Side-chain replacements in a nanobody against a bacterial family 51 glycosyl transferase

The target is a bacterial family 51 glycosyl transferase, or possibly one domain of it: MAAQPFLKCVIYALALPHIIISRVAELLKLESLEAERHRCLEIIDNHQFSIPIVFLDALITAEDHRNPLHPGIDPIGMIRAVIVFLHKGQIQGASTIEQQFVRVATGKVERTLLRKFREQLLALSLSRRRSKAAIASAYLSVAFFGSKCIGINGINRTFGSDLAKVKPEQALAFVSQLKYPRPLAPSPAWQAKISRRVRALTYPKLRAANKRLKATPNRFSNSIADLSVGATRFGRP

The starting binder is a nanobody (VHH): EVQLVESGGGLVQTGDSLRLSCAASGSTFDIRTMAWFRQAPGKQRELVARVTDDGSTTYADFAKVRFTISRDTAKQTVYLQMSSLRPEDTAVYYCAVDADTSNYWGQGTQVTVSS

Predicted starting complex, target first:
Amino acid sequence: MAAQPFLKCVIYALALPHIIISRVAELLKLESLEAERHRCLEIIDNHQFSIPIVFLDALITAEDHRNPLHPGIDPIGMIRAVIVFLHKGQIQGASTIEQQFVRVATGKVERTLLRKFREQLLALSLSRRRSKAAIASAYLSVAFFGSKCIGINGINRTFGSDLAKVKPEQALAFVSQLKYPRPLAPSPAWQAKISRRVRALTYPKLRAANKRLKATPNRFSNSIADLSVGATRFGRP
Amino acid sequence: EVQLVESGGGLVQTGDSLRLSCAASGSTFDIRTMAWFRQAPGKQRELVARVTDDGSTTYADFAKVRFTISRDTAKQTVYLQMSSLRPEDTAVYYCAVDADTSNYWGQGTQVTVSS
């Protein structure tokens, strides 16, 4: 949860060329981009309050740890991905939560450079208009987690309607299915991948969190009155 | 951290008006959206209305004509003016806010509309 204003300014400065291009594209009112933006905003608005904070925190930890600091694209992550590709030949993802949401919401998963750039422009546009929490909630509400495990229905199927009792480790295991989708017949090998990822994300994050600040694990007020909404783990950012 | 306190609920008769209030306190600087939801007995919680920091509003179909959401940004307080109340409006009404990286919910206030 803690913001680092200086780092945020650096990230925004690095993203400035993309931010400017995104705003110019909006001024030009390109009809297909505007239609996709409206569709994305509708999904966000319908799901803004659907997902408890424990899942949003887990998503940030697992997929986009600089999410509170960037404007919808992560220039540091992009530079890191280029360096890793050049040194090791390995392709690493640099997509933010906002970019992942755009892919799912628009159904556009093609890997051309033009479509990736379009994805970035939409992610920036949505970030100007909606909060980090709203976009993350919308993403988890529609994302693919595996066989018979899609979006809010997948979350409810896994945990039941009482999401207030979901612990941070459980939320982290669930969102790890974005990287290792749940197969139709879960195997010990798949479960080991999930467990290994949760362990890797938990132990370094606990050490980092102890240096930074004790988190506020119950900010969603996961009281009994909130249980029906899913309306509280790592508990921290 | 944001704390929400709802008020204004109670027992009223069909046709009456009622104004709900929800005051946000604590770290309210980042509040982007304030909203009202309701949950009737045996039903799922549903959106009533929302208002963003730029003043845009969204209403559920049942609320478009009879309910008005408004926001006092200086006090970080959201209001729901409910008119021409009907027995089907009986529910617990919940305040919710989007504080950029986090969402917060109030404890709820009961509205009961008698025949």
């Amino acid at each position: 949860m803690a913001a680092q204003p200086f780092l945020k300014c650096v990230i925004y400065a690095l993203a400035l060329p993309h931010i400017i291009i995104s705003r110019v594209a909006e001024l030009l009112k390109l009809e297909s981009l505007e239609a996709e933006r409206h569709r994305c905003l509708e999904i966000i608005d319908n799901h803004q309050f659907s997902i408890p904070i424990v899942f949003l925190d887990a998503l940030i930890t697992a997929e986009d740890h600089r999410n509170p600091l960037h404007p919808g694209i992560d220039p540091i992550g992009m530079i890191r991905a280029v360096i890793v590709f050049l040194h090791k030949g390995q392709i690493q993802g640099a997509s933010t939560i906002e970019q992942q949401f755009v892919r799912v919401a628009t159904g556009k998963v093609e890997r051309t450079l033009l479509r990736k750039f379009r994805e970035q422009l939409l992610a920036l546009s949505l970030s100007r208009r909606r909060s980090k929490a709203a976009i993350a909630s919308a993403y988890l509400s529609v994302a693919f987690f595996g066989s018979k495990c899609i979006g809010i229905n997948g979350i409810n199927r896994t945990f039941g309607s009482d999401l207030a009792k979901v612990k941070p480790e459980q939320a982290l295991a669930f969102v790890s299915q974005l990287k290792y989708p749940r197969p139709l017949a879960p195997s010990p090998a798949w479960q080991a991948k999930i467990s290994r990822r949760v362990r890797a994300l938990t132990y370094p994050k606990l050490r980092a969190a102890n240096k930074r600040l004790k988190a506020t694990p119950n900010r969603f007020s996961n009281s009994i009155a909130d249980l029906s909404v899913g309306a509280t783990r790592f508990g921290r950012p | 951290e944001v704390q929400l306190v709802e008020s204004g609920g109670g027992l009223v008769q069909t046709g009456d008006s009622l104004r709900l209030s929800c005051a946000a306190s604590g770290s309210t600087f980042d509040i982007r959206t304030m909203a009202w939801f309701r949950q009737a007995p045996g039903k799922q919680r549903e959106l009533v209305a929302r208002v963003t920091d730029d003043g845009s509003t969204t209403y559920a179909d049942f609320a478009k004509v009879r309910f008005t959401i408004s926001r006092d940004t200086a006090k970080q307080t959201v209001y729901l003016q409910m008119s021409s109340l009907r027995p089907e409006d009986t529910a617990v009404y919940y305040c919710a806010v989007d504080a950029d990286t986090s969402n917060y919910w109030g404890q709820g206030t009961q509205v009961t509309v008698s025949s």

The site combines helical residues of the target, including D45, I53, L56, I60, P68, K132 and A133, with loop residues such as Q48, F49, I51 and S131. Numbering is sequential along each chain and follows no antibody scheme. All structures and binding effects described here are computed, not measured.

In the starting design, target F49 lies against binder T33 and A35 of CDR1, A96, D98 and N103 of CDR3, and the framework residues F37 and W105. Nearby, binder T33 and D98 hydrogen-bond to target Q48. Each step begins from the best design so far and is compared with it.

Step 1 is T101M, at a CDR3 threonine that rests against target P68 and K132. Predicted affinity is essentially unchanged, and threonine is retained. Methionine touches the same residues, which suggests room for a longer neutral side chain but little to gain from it. Elsewhere, binder R50 loses its hydrogen bond to the target D45 backbone and sits near the like charge of target R130.

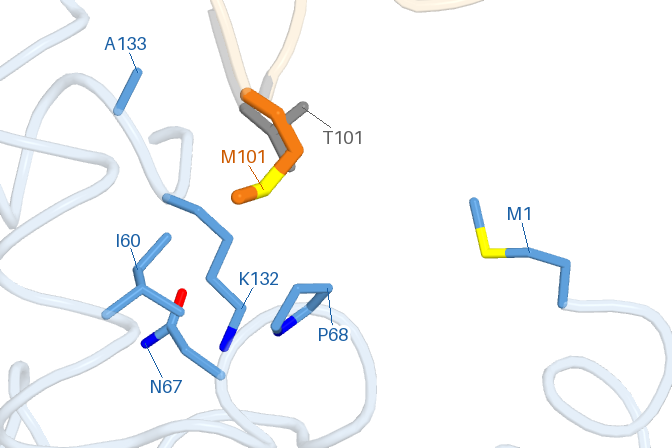
T101M near target I60, P68 and K132, with the old side chain in gray, the new one in orange and target residues in blue. Here and below, any dashes link polar atoms that lie close in one sampled model; the discussion ignores those that don't recur across predictions.

Step 2 combines R50Q and Y104E. R50, in CDR2, forms a salt bridge with target D45 and a hydrogen bond to its backbone, while Y104, in CDR3, has no consistent target contact. The predicted effect is strongly negative, and both replacements are dropped. The variant cannot be placed reliably on the target. Glutamine lacks the charge needed for the salt bridge, but this step cannot separate that loss from the change at 104.

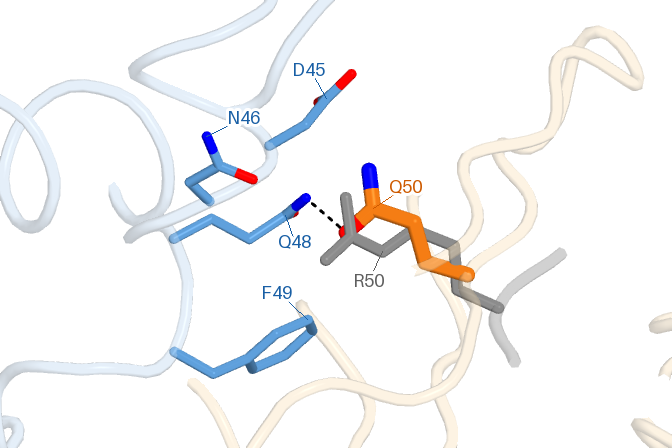
R50Q with target D45, N46, Q48 and F49.

Step 3, D98Y, replaces a CDR3 aspartate that hydrogen-bonds to target Q48 and S131 and lies against F49. The variant scores below the starting design and is set aside. The binder adopts a different pose, in which the tyrosine contacts target D45 and hydrogen-bonds to its backbone. The bulky ring probably cannot fit where the short carboxylate links Q48 and S131.

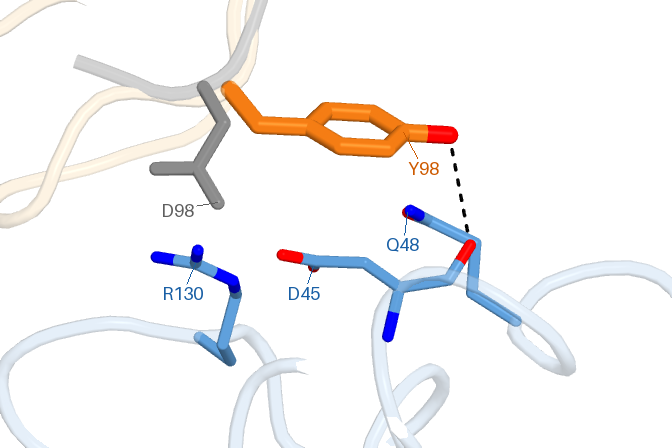
D98Y with target D45, Q48 and R130, the old binder superimposed on the new pose.

Step 4 pairs R50Y with D98I, changing both the binder's partner for target D45 and its link between target Q48 and S131. The modelled interaction gets much weaker, so neither is kept. No dependable pose emerges. Tyrosine cannot form the salt bridge and isoleucine has no side-chain hydrogen-bonding group, so either or both may be responsible.

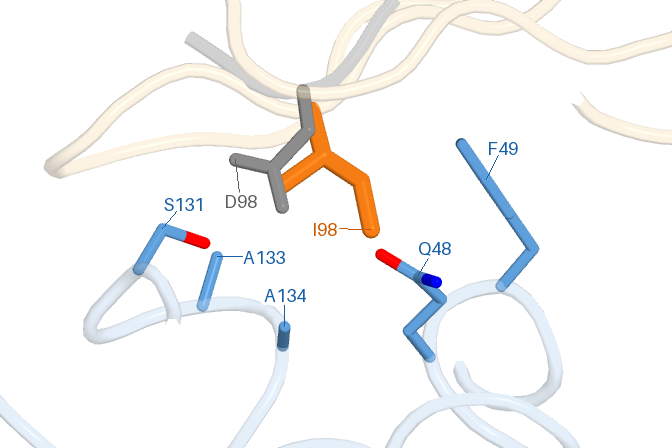
D98I among target Q48, F49, S131 and A134.

Step 5 is D100T in CDR3. The aspartate's backbone hydrogen-bonds to the backbone of target K132 and A133, and its side chain also bonds to the K132 backbone. Predicted affinity decreases sharply, and aspartate stays. Threonine preserves the backbone pairing but loses the side-chain bond, while binder T33 and T101 no longer lie snugly against target Q48 and K132, respectively. The carboxylate therefore seems to help seat the loop.

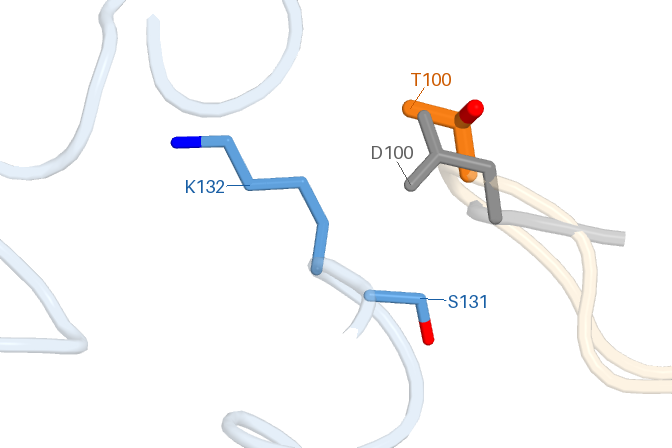
D100T beside target S131 and K132.

Step 6 makes Y104E alone, at the tyrosine with no lasting target contact. It scores far below the starting design and is discarded. The bound arrangement is uncertain, and the contacts do not explain the loss, although the ring might support the shape of CDR3. Because this replacement is so damaging by itself, step 2 says little about R50Q.

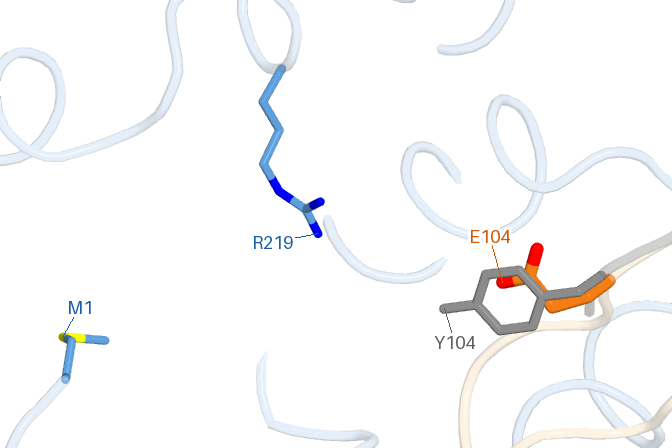
Y104E with target M1 and R219.

Step 7, D100I, returns to the aspartate that grips the target backbone at K132 and A133. The predicted effect is large and negative, leaving the starting design in place. There is no trustworthy pose to inspect. Isoleucine, like threonine, branches close to the backbone and lacks a carboxylate, so both results fit a preference for aspartate's shape and hydrogen bonding.

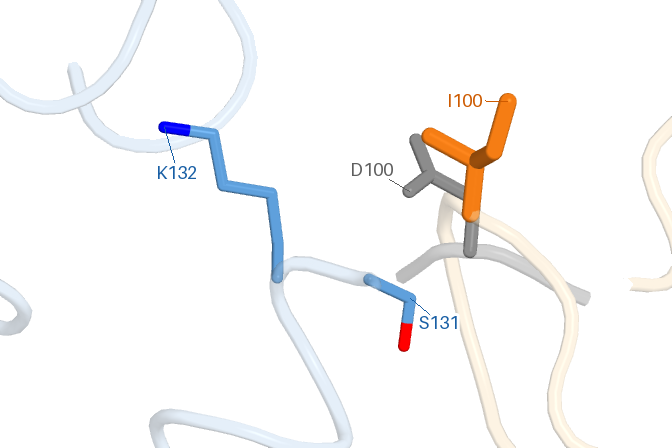
D100I next to target S131 and K132.

In step 8, T101D puts an acid in place of the threonine touching target P68 and K132. The modelled interaction becomes far weaker, and the replacement is rejected. The binder has no well-defined position on the target. Since methionine is tolerated here, a plausible cause is the cost of stripping water from a charge beside the nonpolar proline. A nearby lysine does not guarantee a useful salt bridge.

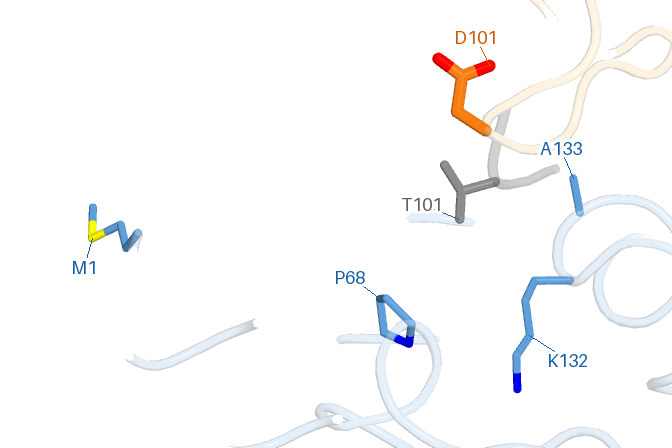
T101D near target P68, K132 and A133.

Step 9 brings together R32G and R50S. Binder R32, in CDR1, leans on target S131, and R50 pairs with target D45. Predicted affinity decreases greatly, so both arginines remain. No reliable complex is obtained. Removing these long, positive side chains probably costs both contact surface and charge pairing, but the share of each replacement is unknown.

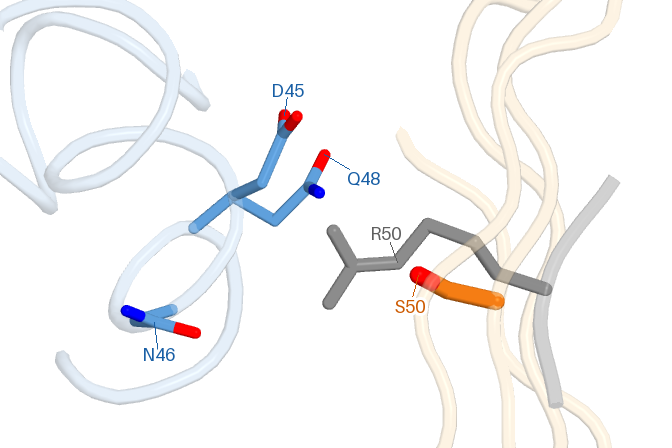
R50S with target D45, N46 and Q48.

Step 10 is S102G, at a CDR3 serine that only grazes target I53 and A133. The predicted effect is positive, and this variant becomes the best design so far. Glycine makes similarly faint contact, now also with target L56, and the clearer changes lie elsewhere. Binder R32 gains a hydrogen bond to the target R128 backbone and contact with R130. Meanwhile, binder R50 approaches the positive charge of R130, and hydrogen bonds are lost from binder R50 to the D45 backbone, from D98 to Q48, and between the D100 and K132 backbones. Glycine's flexibility may let the binder settle differently, though this mixed exchange does not clearly explain the gain.

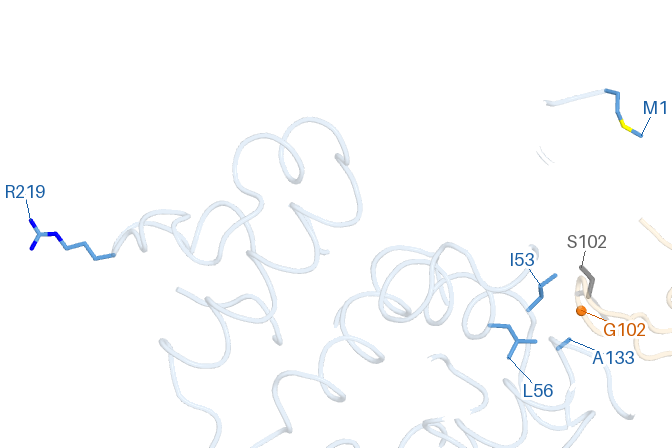
S102G among target I53, L56 and A133.

Step 11 adds A35W to the G102 design, at a CDR1 alanine in contact with target F49. The result scores far below the best design so far and is not carried forward. Its pose cannot be assigned with confidence. Tryptophan most likely fills the space that the F49 ring needs and that alanine leaves open.

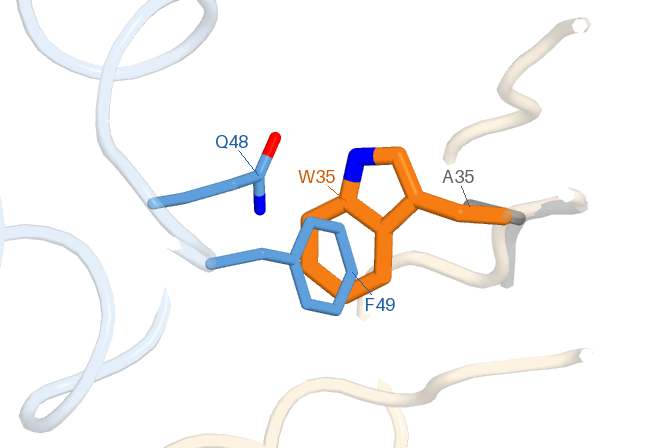
A35W with target Q48 and F49, the variant superimposed on the earlier design's pose.

Step 12 is N103H. In the G102 design, this CDR3 asparagine touches target F49 and hydrogen-bonds to the Q48 backbone. The modelled interaction is about as strong as before, so asparagine stays. Histidine keeps the F49 contact and reaches target L56 but gives up the hydrogen bond, and these changes may roughly cancel.

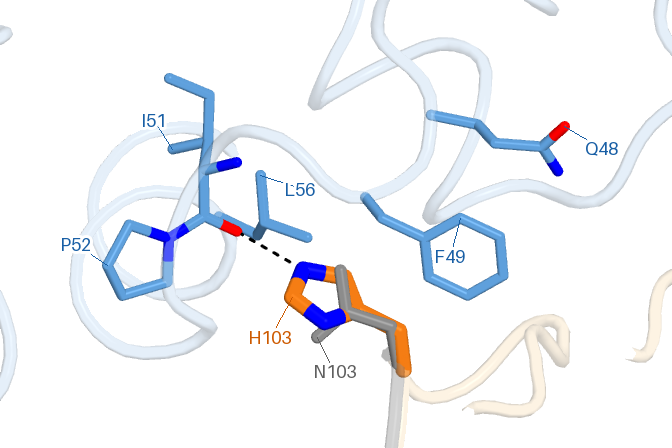
N103H with target Q48, F49, I51 and L56.

Step 13, A99R, changes a CDR3 alanine whose backbone hydrogen-bonds to target S131. Predicted affinity increases, and the best design so far now carries R99 and G102. The arginine only brushes target S131 and A133, and the backbone bond is no longer seen. Direct contacts thus do not account for the improvement, which might instead reflect loop shape or overall charge.

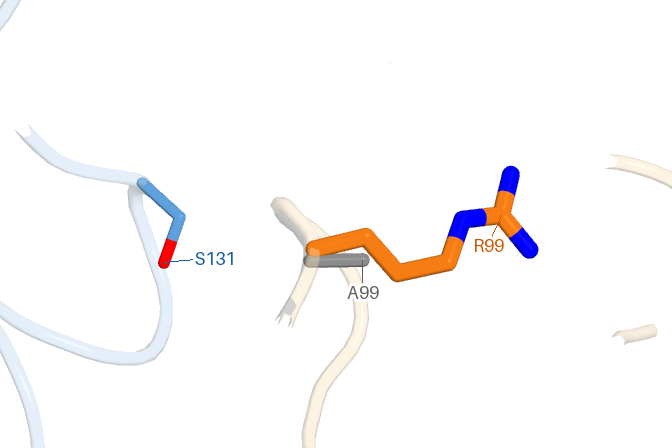
A99R beside target S131.

Step 14 applies G102S and N103H to the R99 design, in which binder G102 lightly touches target I53 and A133 and N103 rests against target F49. The modelled interaction gets stronger, and both replacements are kept. The restored serine makes the same light contacts, while histidine stays against F49 and adds a hydrogen bond to the target I51 backbone. Binder D98 now lies against target S131, and T101 against target I60. Binder D100 regains its backbone pairing with K132 but loses its side-chain bond and close packing there. Neither replacement is tested alone alongside R99, so the gain belongs to the pair. The contrast with steps 10 and 12 suggests that these CDR3 positions depend on one another.

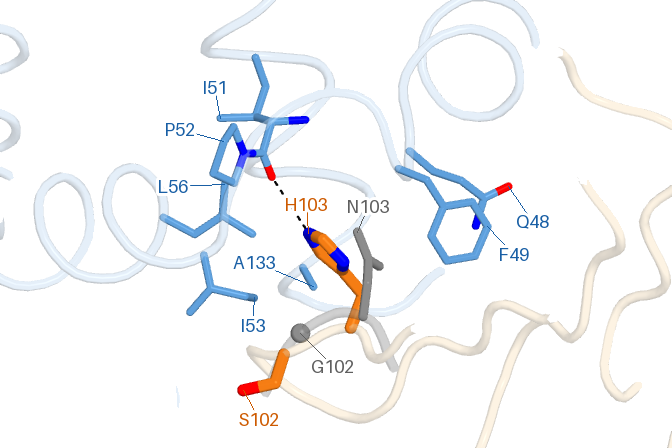
N103H and G102S with target F49, I51, I53, L56 and A133.

Step 15 is D98P, at the aspartate that hydrogen-bonds to target Q48 and S131 and now fits against both F49 and S131. Predicted affinity decreases steeply, and aspartate is retained. The variant has no credible pose. Proline cannot make those side-chain bonds and also constrains the backbone. Together with the tyrosine and isoleucine variants, it points to a need for a short hydrogen-bond acceptor here.

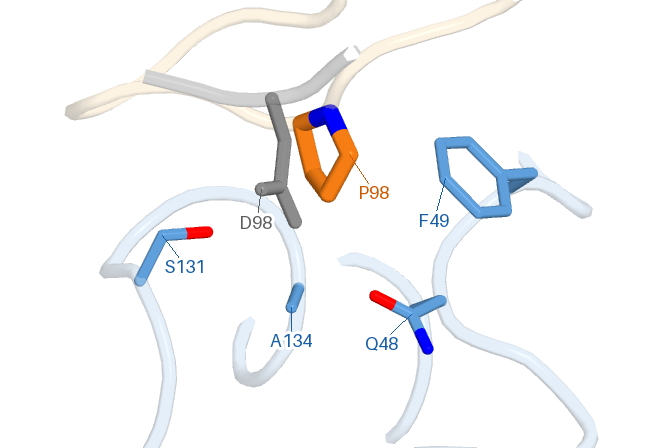
D98P among target Q48, F49, S131 and A134.

The best design overall is the one from step 14. It differs from the start only by A99R and N103H, scores far above it, and has a confidently predicted interface.

Its sequence is: EVQLVESGGGLVQTGDSLRLSCAASGSTFDIRTMAWFRQAPGKQRELVARVTDDGSTTYADFAKVRFTISRDTAKQTVYLQMSSLRPEDTAVYYCAVDRDTSHYWGQGTQVTVSS

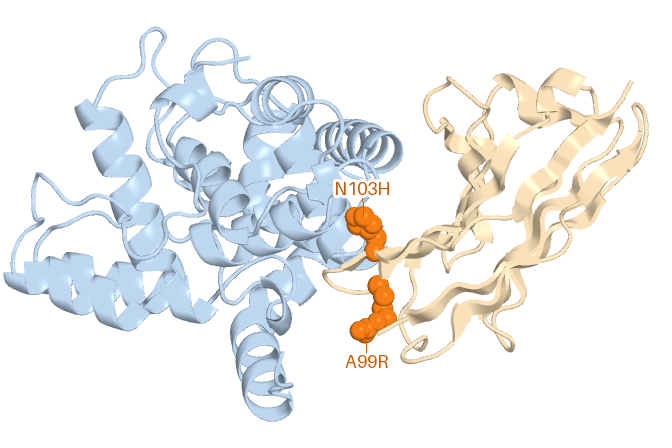
The whole final complex, with the target in pale blue, the binder in pale orange and the side chains that differ from the start as orange spheres.

For this target, the predictions favor a binder that encloses F49 and hydrogen-bonds to the residues around it. Binder T33, A35, F37, A96, D98, H103 and W105 form that enclosure, mixing small side chains that leave room with aromatic ones that supply contact surface. Aspartate is favored at 98, where it links target Q48 and S131, and at 100, where the loop pairs with the backbone of target K132 and A133. Position 101 suits a neutral side chain against target P68. Binder R50 pairs with target D45, and R32 bonds to the backbone of target R128 and R129, so both are reasonable to keep, although neither is replaced alone.

The best predicted combination in CDR3 includes R99, S102 and H103, whose effects are best judged together. The predictions argue against bulk at 35, an aromatic residue or proline at 98, threonine or isoleucine at 100, and an acid at 101. They also disfavor glutamate in place of Y104, even though that tyrosine makes no steady contact with the target.